# Swapping side chains on a minibinder against a Klebsiella pneumoniae protein

The surface covered by the binder had two parts: a helical face rich in charged and polar side chains, and a neighbouring patch of strands and loops that offered nonpolar packing. It belonged to the target, a DNA-binding domain-containing protein from Klebsiella pneumoniae.

Target sequence: MWKEPIFSSEPALCRFHPAGELFIDWLRQSIQQKKTIANEPDGHVYVIAGAVFLKTPSIFHRFMAEQREALRPLKIDNWRDVQRQFEKINLHRRQRGGANVYQCRNRESQKVYHGYLVPAKEIYGAATVPADTPLLEVSSLN

Starting minibinder, 72 residues: DVRRELLSILLEDAHDQVVYYKIKEFAERHPGQVSDEILDRILKYMYYLIKSDVSSEEYRAVKREIIALARA

Co-folded model of the target and the binder:
């Protein structure tokens, strides 16, 4: 069973997973600046029952497109490198049995999306969290 | 053309956990059409990539081995 570190996760853990930290900082800033709007049709970010669903791989593709300069010194050119580092900072919810990724179905298109559920506080902090999306229904991965 | 479908799943631009489950579903849809030994090795390597703290270089090397198994 995984538990978040209680202390000393700040500077050493941040330096250990720099692309993951850059990703979450970028996401927070993008939302604050209204460059990423939650709950858009065909969007990358959705609000679901107190959590934020981050659609993969699309949210990472967008991050890398917007942060090429910050990623160049880290020699990161694959979204999976970012995704693996993000998982290690342990902000996302895991399913019973350890699965990192949830499945959602778009109610209108019937498309299946996969992504992370992150507690809304981690993304929005003290800011007002948007209303739950009417567009998605959470389902099991299997 | 079962091998082409397997390769398509392995090369999908998706989270490795999604690919892992799609390979399991593929095996159920095509019982006996790819050897159980090959599929078991692919799934074990995929599970290793999902669970282990590997470098980007090791990740790419293991992924290449997975693709090679699918082509053999």

The binder's loop residues 12 to 15 lay around target Arg80, and its second helix reached toward target Ala99, His114 and Leu141. A later loop and the fourth helix met target Lys88, Asp81 and Arg84.

Every structure and outcome here was computed, and none was measured. Each candidate was made from the running best, initially the starting design, and compared with it. Residues belong to the binder unless identified as the target's.

## Gln17 to Asp

The predicted verdict on this swap was essentially unchanged binding. In the second helix, Gln17 had rested against target Ala99 and Leu141 and hydrogen-bonded to the backbone of target Asn100. Asp kept that bond and traded target Leu141 for Val101, apparently an even exchange. The starting design stayed.

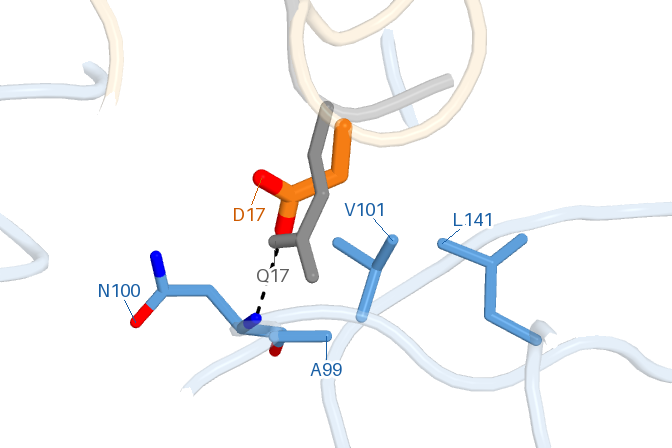
Gln17 to Asp beside target Ala99, Asn100, Val101 and Leu141, with the old side chain gray, the new one orange and target residues blue. Only one of the repeated predictions is pictured each time, with dashes for its possible hydrogen bonds; the text goes by what most predictions agree on, which may be fewer bonds.

## Asp13 to Asn and Gln17 to Asp

The modelled grip of this candidate loosened, and no reliable pose emerged. Loop residue Asp13 had hydrogen-bonded to target His61 and Trp79. Since Asp17 alone had been neutral, suspicion fell on Asn13, whose uncharged amide is a weaker acceptor than a carboxylate.

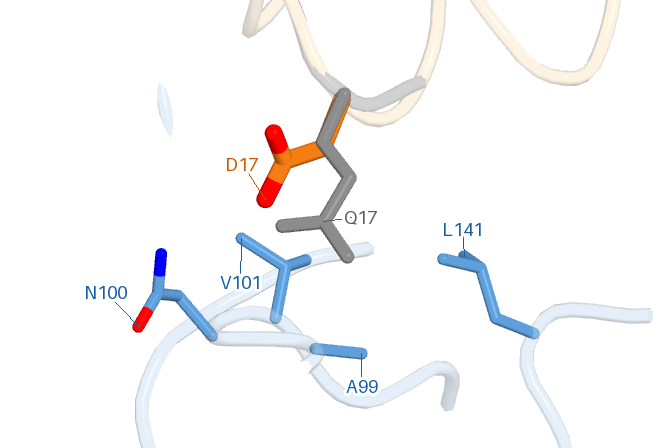
Gln17 to Asp, overlaid on the earlier pose near target Ala99, Asn100 and Val101.

## His15 to Trp and Asp53 to Ile

Following these swaps, the binder was predicted to bind far more weakly and could not be placed with confidence. His15 had hydrogen-bonded to target Gln83, Glu87 and Tyr116, while Asp53 had formed a salt bridge with target Lys88. Trp may have crowded a polar site, and Ile could not pair with a charge; either loop change could have been responsible.

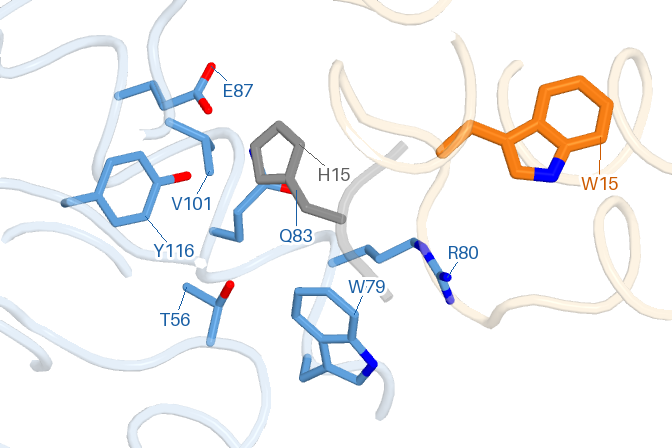
His15 to Trp, overlaid on the earlier pose among target Gln83, Glu87, Val101 and Tyr116.

## Asp13 to Tyr, Ala14 to Thr and Asp16 to Leu

The binder with these swaps fell far short of the running best in predicted binding, and its placement was uncertain. Target Arg80 had been held by the Ala14 backbone and a salt bridge from Asp16, in the second helix. Removing two carboxylates while adding bulk plausibly disrupted this region.

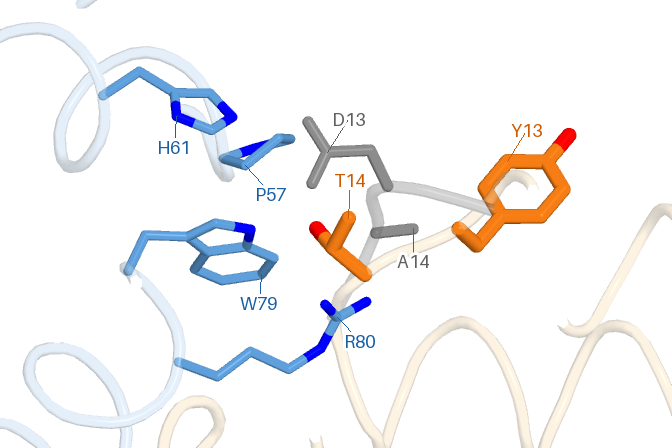
Asp13 to Tyr and Ala14 to Thr, overlaid on the earlier pose near target His61, Trp79 and Arg80.

## Asp13 to Ser, Val18 to Phe and Tyr21 to Thr

This combination appeared highly detrimental to computed binding, leaving no dependable pose. Along the second helix, Val18 had touched target His114, and Tyr21 had lain against target Leu141 and Asn142. Phe may have been too large, or Ser and Thr too short to reach the old partners.

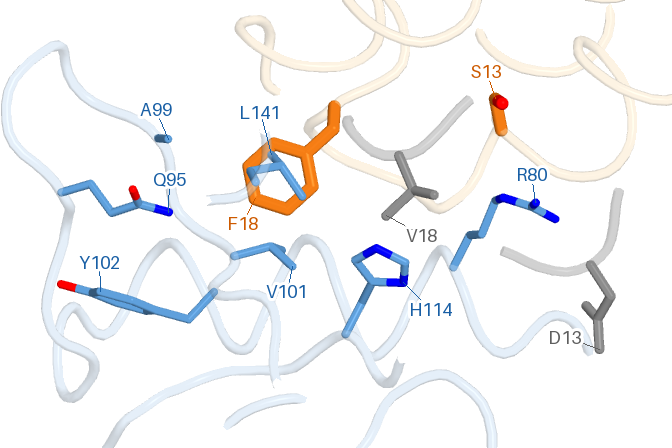
Val18 to Phe and Asp13 to Ser, overlaid on the earlier pose with target Arg80, Val101 and His114.

## Ser56 to Met

When this swap was introduced, the predicted complex was tighter. In the fourth helix, Ser56 had hydrogen-bonded to target Asp81. Met instead packed against target Asn78 and Asp81, and binder Arg60 gained a salt bridge to target Asp77. The long, flexible side chain probably covered enough surface to help repay the lost bond. This candidate became the running best.

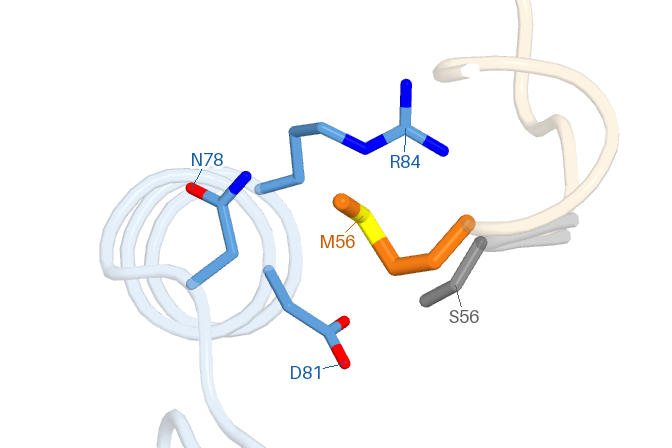
Ser56 to Met beside target Asn78, Asp81 and Arg84.

## Asp16 to Gln and Gln17 to Ser

The computed verdict on this pair was greatly reduced binding, with no trustworthy pose. Gln16 lacked the charge that had paired with target Arg80, and Ser17 was probably too short to preserve the packing against target Ala99, Val101 and Leu141.

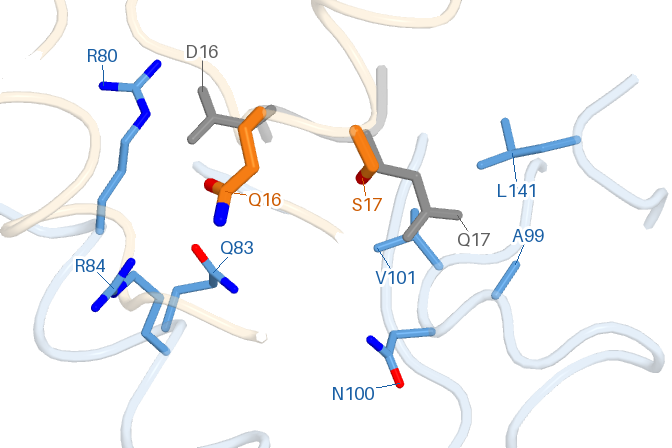
Asp16 to Gln and Gln17 to Ser, overlaid on the earlier pose near target Arg80, Ala99 and Asn100.

## His15 to Asn, Gln17 to Met and Tyr59 to Ala

This candidate's predicted grip loosened sharply, and its position was unresolved. Tyr59, in the fourth helix, had packed against target Arg80 and hydrogen-bonded to it, a role Ala could hardly fill. The polar contacts of His15 and Gln17 were also at risk, so no single swap could be blamed.

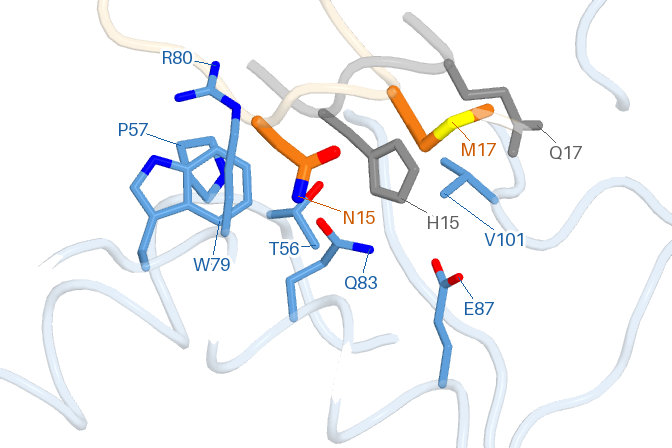
His15 to Asn and Gln17 to Met, overlaid on the earlier pose near target Gln83, Glu87 and Val101.

## Ala14 to Ile

Following this swap, the binder was expected to bind more weakly. The backbone bond to target Arg80 survived, and Asp13 gained contacts with target Trp79 and Arg80. However, His15 exchanged its hydrogen bonds to target Gln83, Glu87 and Tyr116 for a bond to target Thr56. The branched side chain seemed to do its harm by disturbing a neighbour.

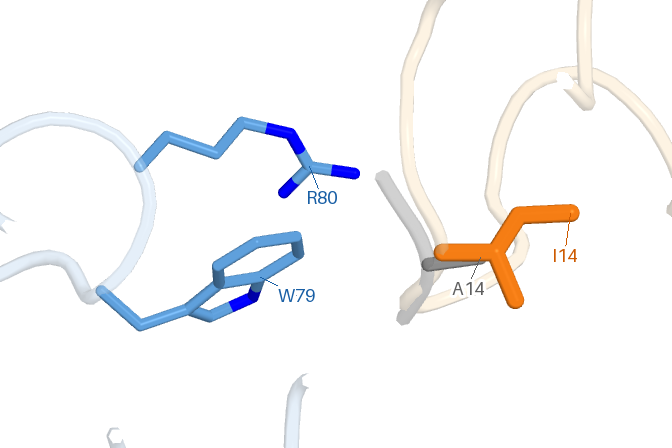
Ala14 to Ile beside target Trp79 and Arg80.

## Asp53 to Leu

The binder with Leu53 was predicted to underperform the running best. Leu still touched target Lys88 but could not form the salt bridge, and the pose shifted. Added packing between Tyr59 and target Arg84 apparently did not compensate.

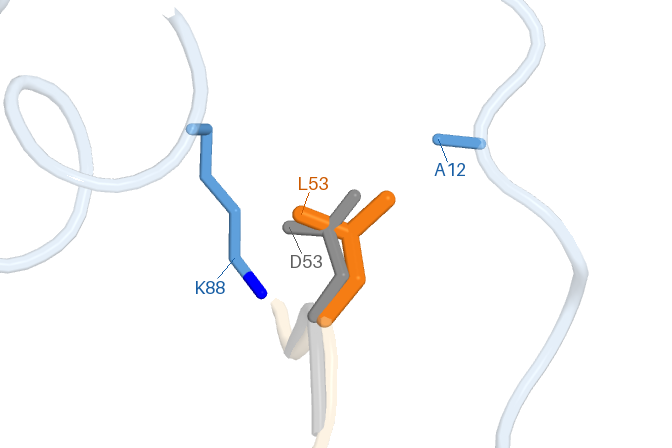
Asp53 to Leu near target Ala12 and Lys88, with the old binder overlaid on the new pose.

## Tyr21 to Ser

This swap appeared severely detrimental to predicted binding, and no credible pose remained. Small, polar Ser probably could not replace the ring's packing against target Leu141 and Asn142, suggesting that position 21 needed bulk.

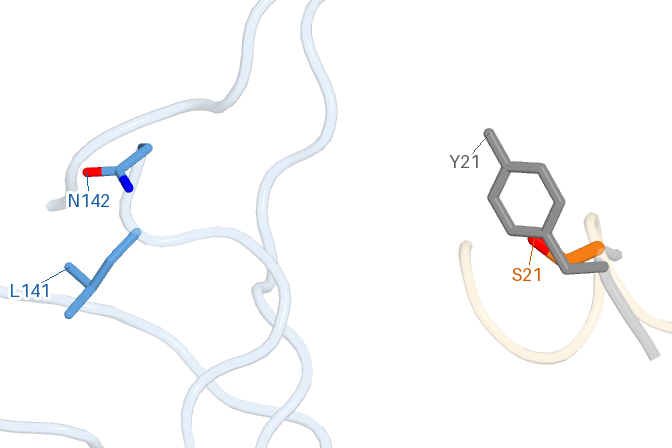
Tyr21 to Ser beside target Leu141 and Asn142.

## Glu12 to Gln and Asp16 to Arg

When these swaps were introduced, the modelled complex was far weaker and its arrangement uncertain. Glu12 had bonded to target Arg80 through its backbone, which Gln could in principle also do. Arg16 was the likelier cause, since it replaced that arginine's salt-bridge partner with a like charge, but it was not tested alone.

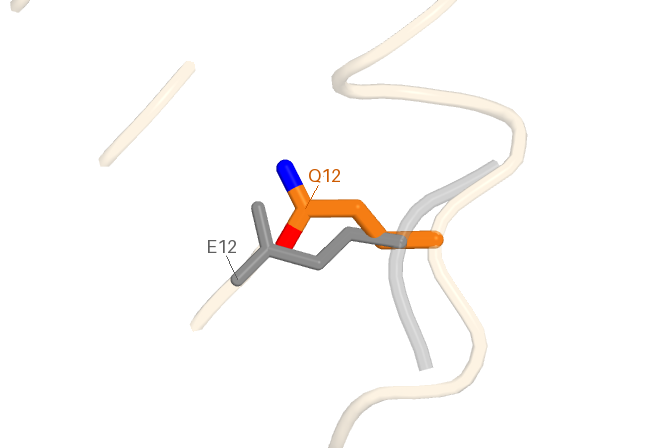
Glu12 to Gln, overlaid on the earlier pose, with no target residue near enough to draw.

## Gln17 to Asp and Tyr21 to Leu

The predicted verdict on this pair was improved binding. Asp17 kept the bond to the target's Asn100 backbone and packed against target Ala99, while Leu21 retained contact with target Leu141. Leucine against leucine is a good nonpolar match, and Asp17 had earlier been neutral, but Leu21 was never isolated. Contacts actually thinned, including the loss of the His15 bond to target Gln83, so they did not readily explain the gain. Both swaps joined Met56 in the running best.

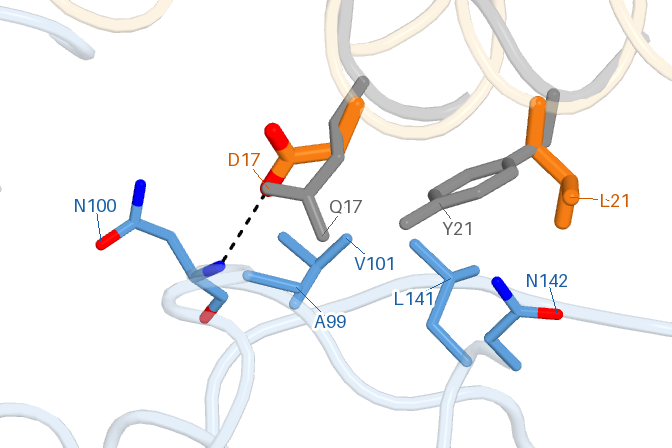
Gln17 to Asp and Tyr21 to Leu beside target Ala99, Asn100, Leu141 and Asn142.

## Asp13 to His, Asp53 to Asn and Arg60 to Lys

The computed grip of this candidate loosened greatly, with no convincing placement. His13 altered the partner of target His61 and Trp79, and Asn53 removed the charge facing target Lys88. Lys60 stayed positive but may have reached target Asp77 less well. Their separate effects were unknown.

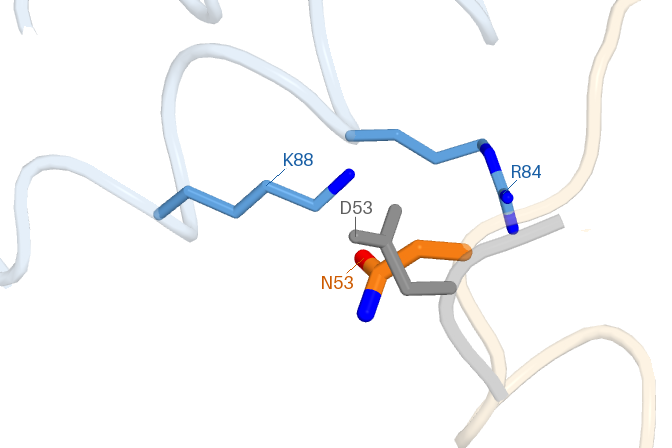
Asp53 to Asn, overlaid on the earlier pose near target Arg84 and Lys88.

## Asp16 to Met

Following this swap, the binder was predicted to bind much more weakly. Asp16 had formed a salt bridge with target Arg80, whereas Met only grazed that residue. A charge pair had apparently been surrendered for almost no packing.

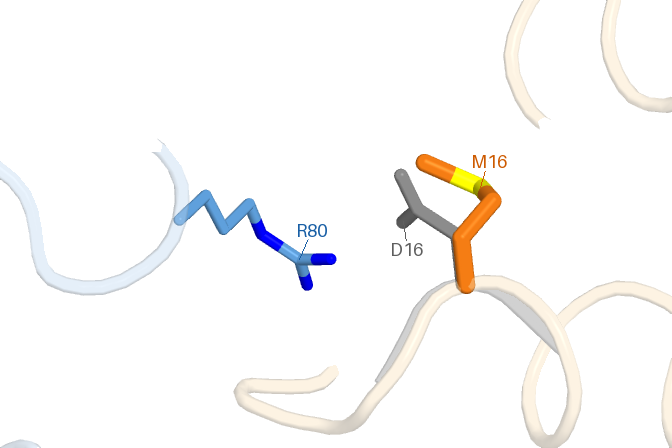
Asp16 to Met beside target Arg80.

## Ala14 to Ile, Asp16 to Met and Ala27 to Leu

The binder with these swaps was predicted to outbind the running best. Met16 now lay against target Arg80, Gln83 and Arg84, with a backbone hydrogen bond to that glutamine. Ile14 kept its backbone bond to target Arg80. Ser52 gained a backbone bond to target Lys88 as Asp53 lost its salt bridge.

Ile14 and Met16 had each been harmful alone, so their effects depended on context. Ile14 may have repositioned the loop so that Met could pack. Position 27, in the second helix, had no steady target contact before or after, but could have acted indirectly. All three swaps were carried forward.

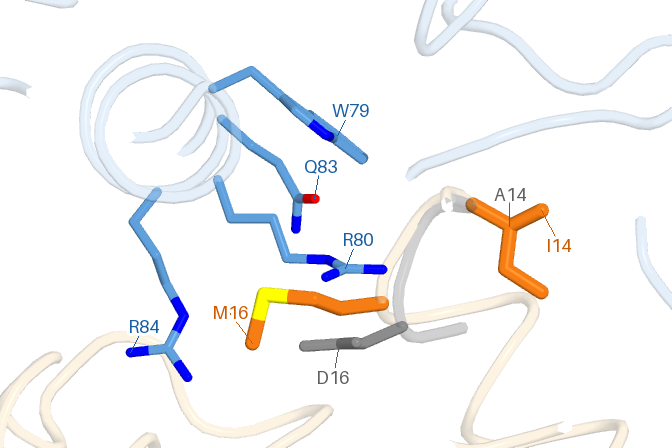
Asp16 to Met and Ala14 to Ile beside target Trp79, Arg80, Gln83 and Arg84.

## Met16 to Glu and Leu21 to Tyr

When this pair was introduced, the predicted complex was far weaker. Glu16 still packed against target Arg80 and Gln83 and formed a salt bridge with target Arg84, while Tyr21 touched the same residues as Leu. Ser52 lost its bond to target Lys88, but the contacts did not explain so large a drop.

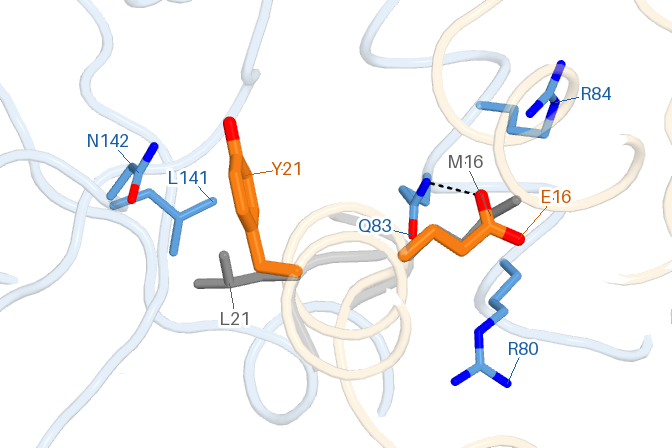
Met16 to Glu and Leu21 to Tyr beside target Arg80, Gln83, Arg84, Leu141 and Asn142.

## The overall best and what the target wanted

The best design carried Ala14 to Ile, Asp16 to Met, Gln17 to Asp, Tyr21 to Leu, Ala27 to Leu and Ser56 to Met. Its interface was confidently modelled, and its predicted binding was far better than at the start.

Final sequence: DVRRELLSILLEDIHMDVVYLKIKEFLERHPGQVSDEILDRILKYMYYLIKSDVSMEEYRAVKREIIALARA

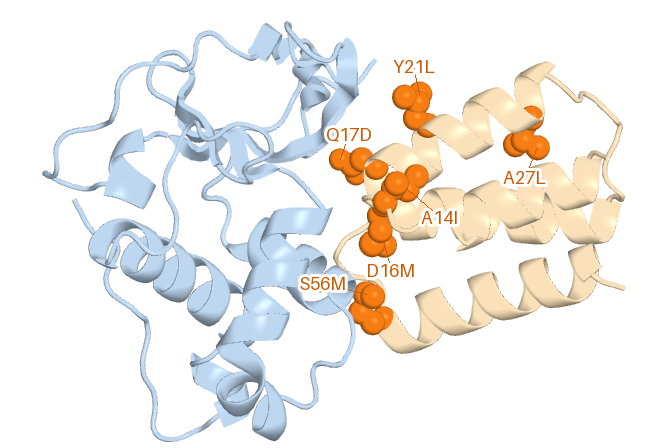
The whole final complex, with the target pale blue, the binder pale orange and side chains that differ from the start as orange spheres.

The predictions favored a loop that held target Arg80 through the backbone of residues 12 and 14, with Asp13 bonding to target His61 and Trp79, and His15 to target Glu87 and Tyr116. Every candidate that replaced Asp13 or His15 fared worse, although always with other swaps present.

Around this polar centre, they favored nonpolar packing: Leu21 against target Leu141, adopted with Asp17 at the target's Asn100 backbone, and Met56 across the helical face. Position 16 was best served by Asp paired with target Arg80, or by Met when accompanied by Ile14 and Leu27.

The predictions argued against a small polar residue at 21, against introducing Ile14, Met16 or Leu53 alone, and probably against a positive charge at 16. On this charged surface, a new salt bridge was no guarantee of tighter predicted binding.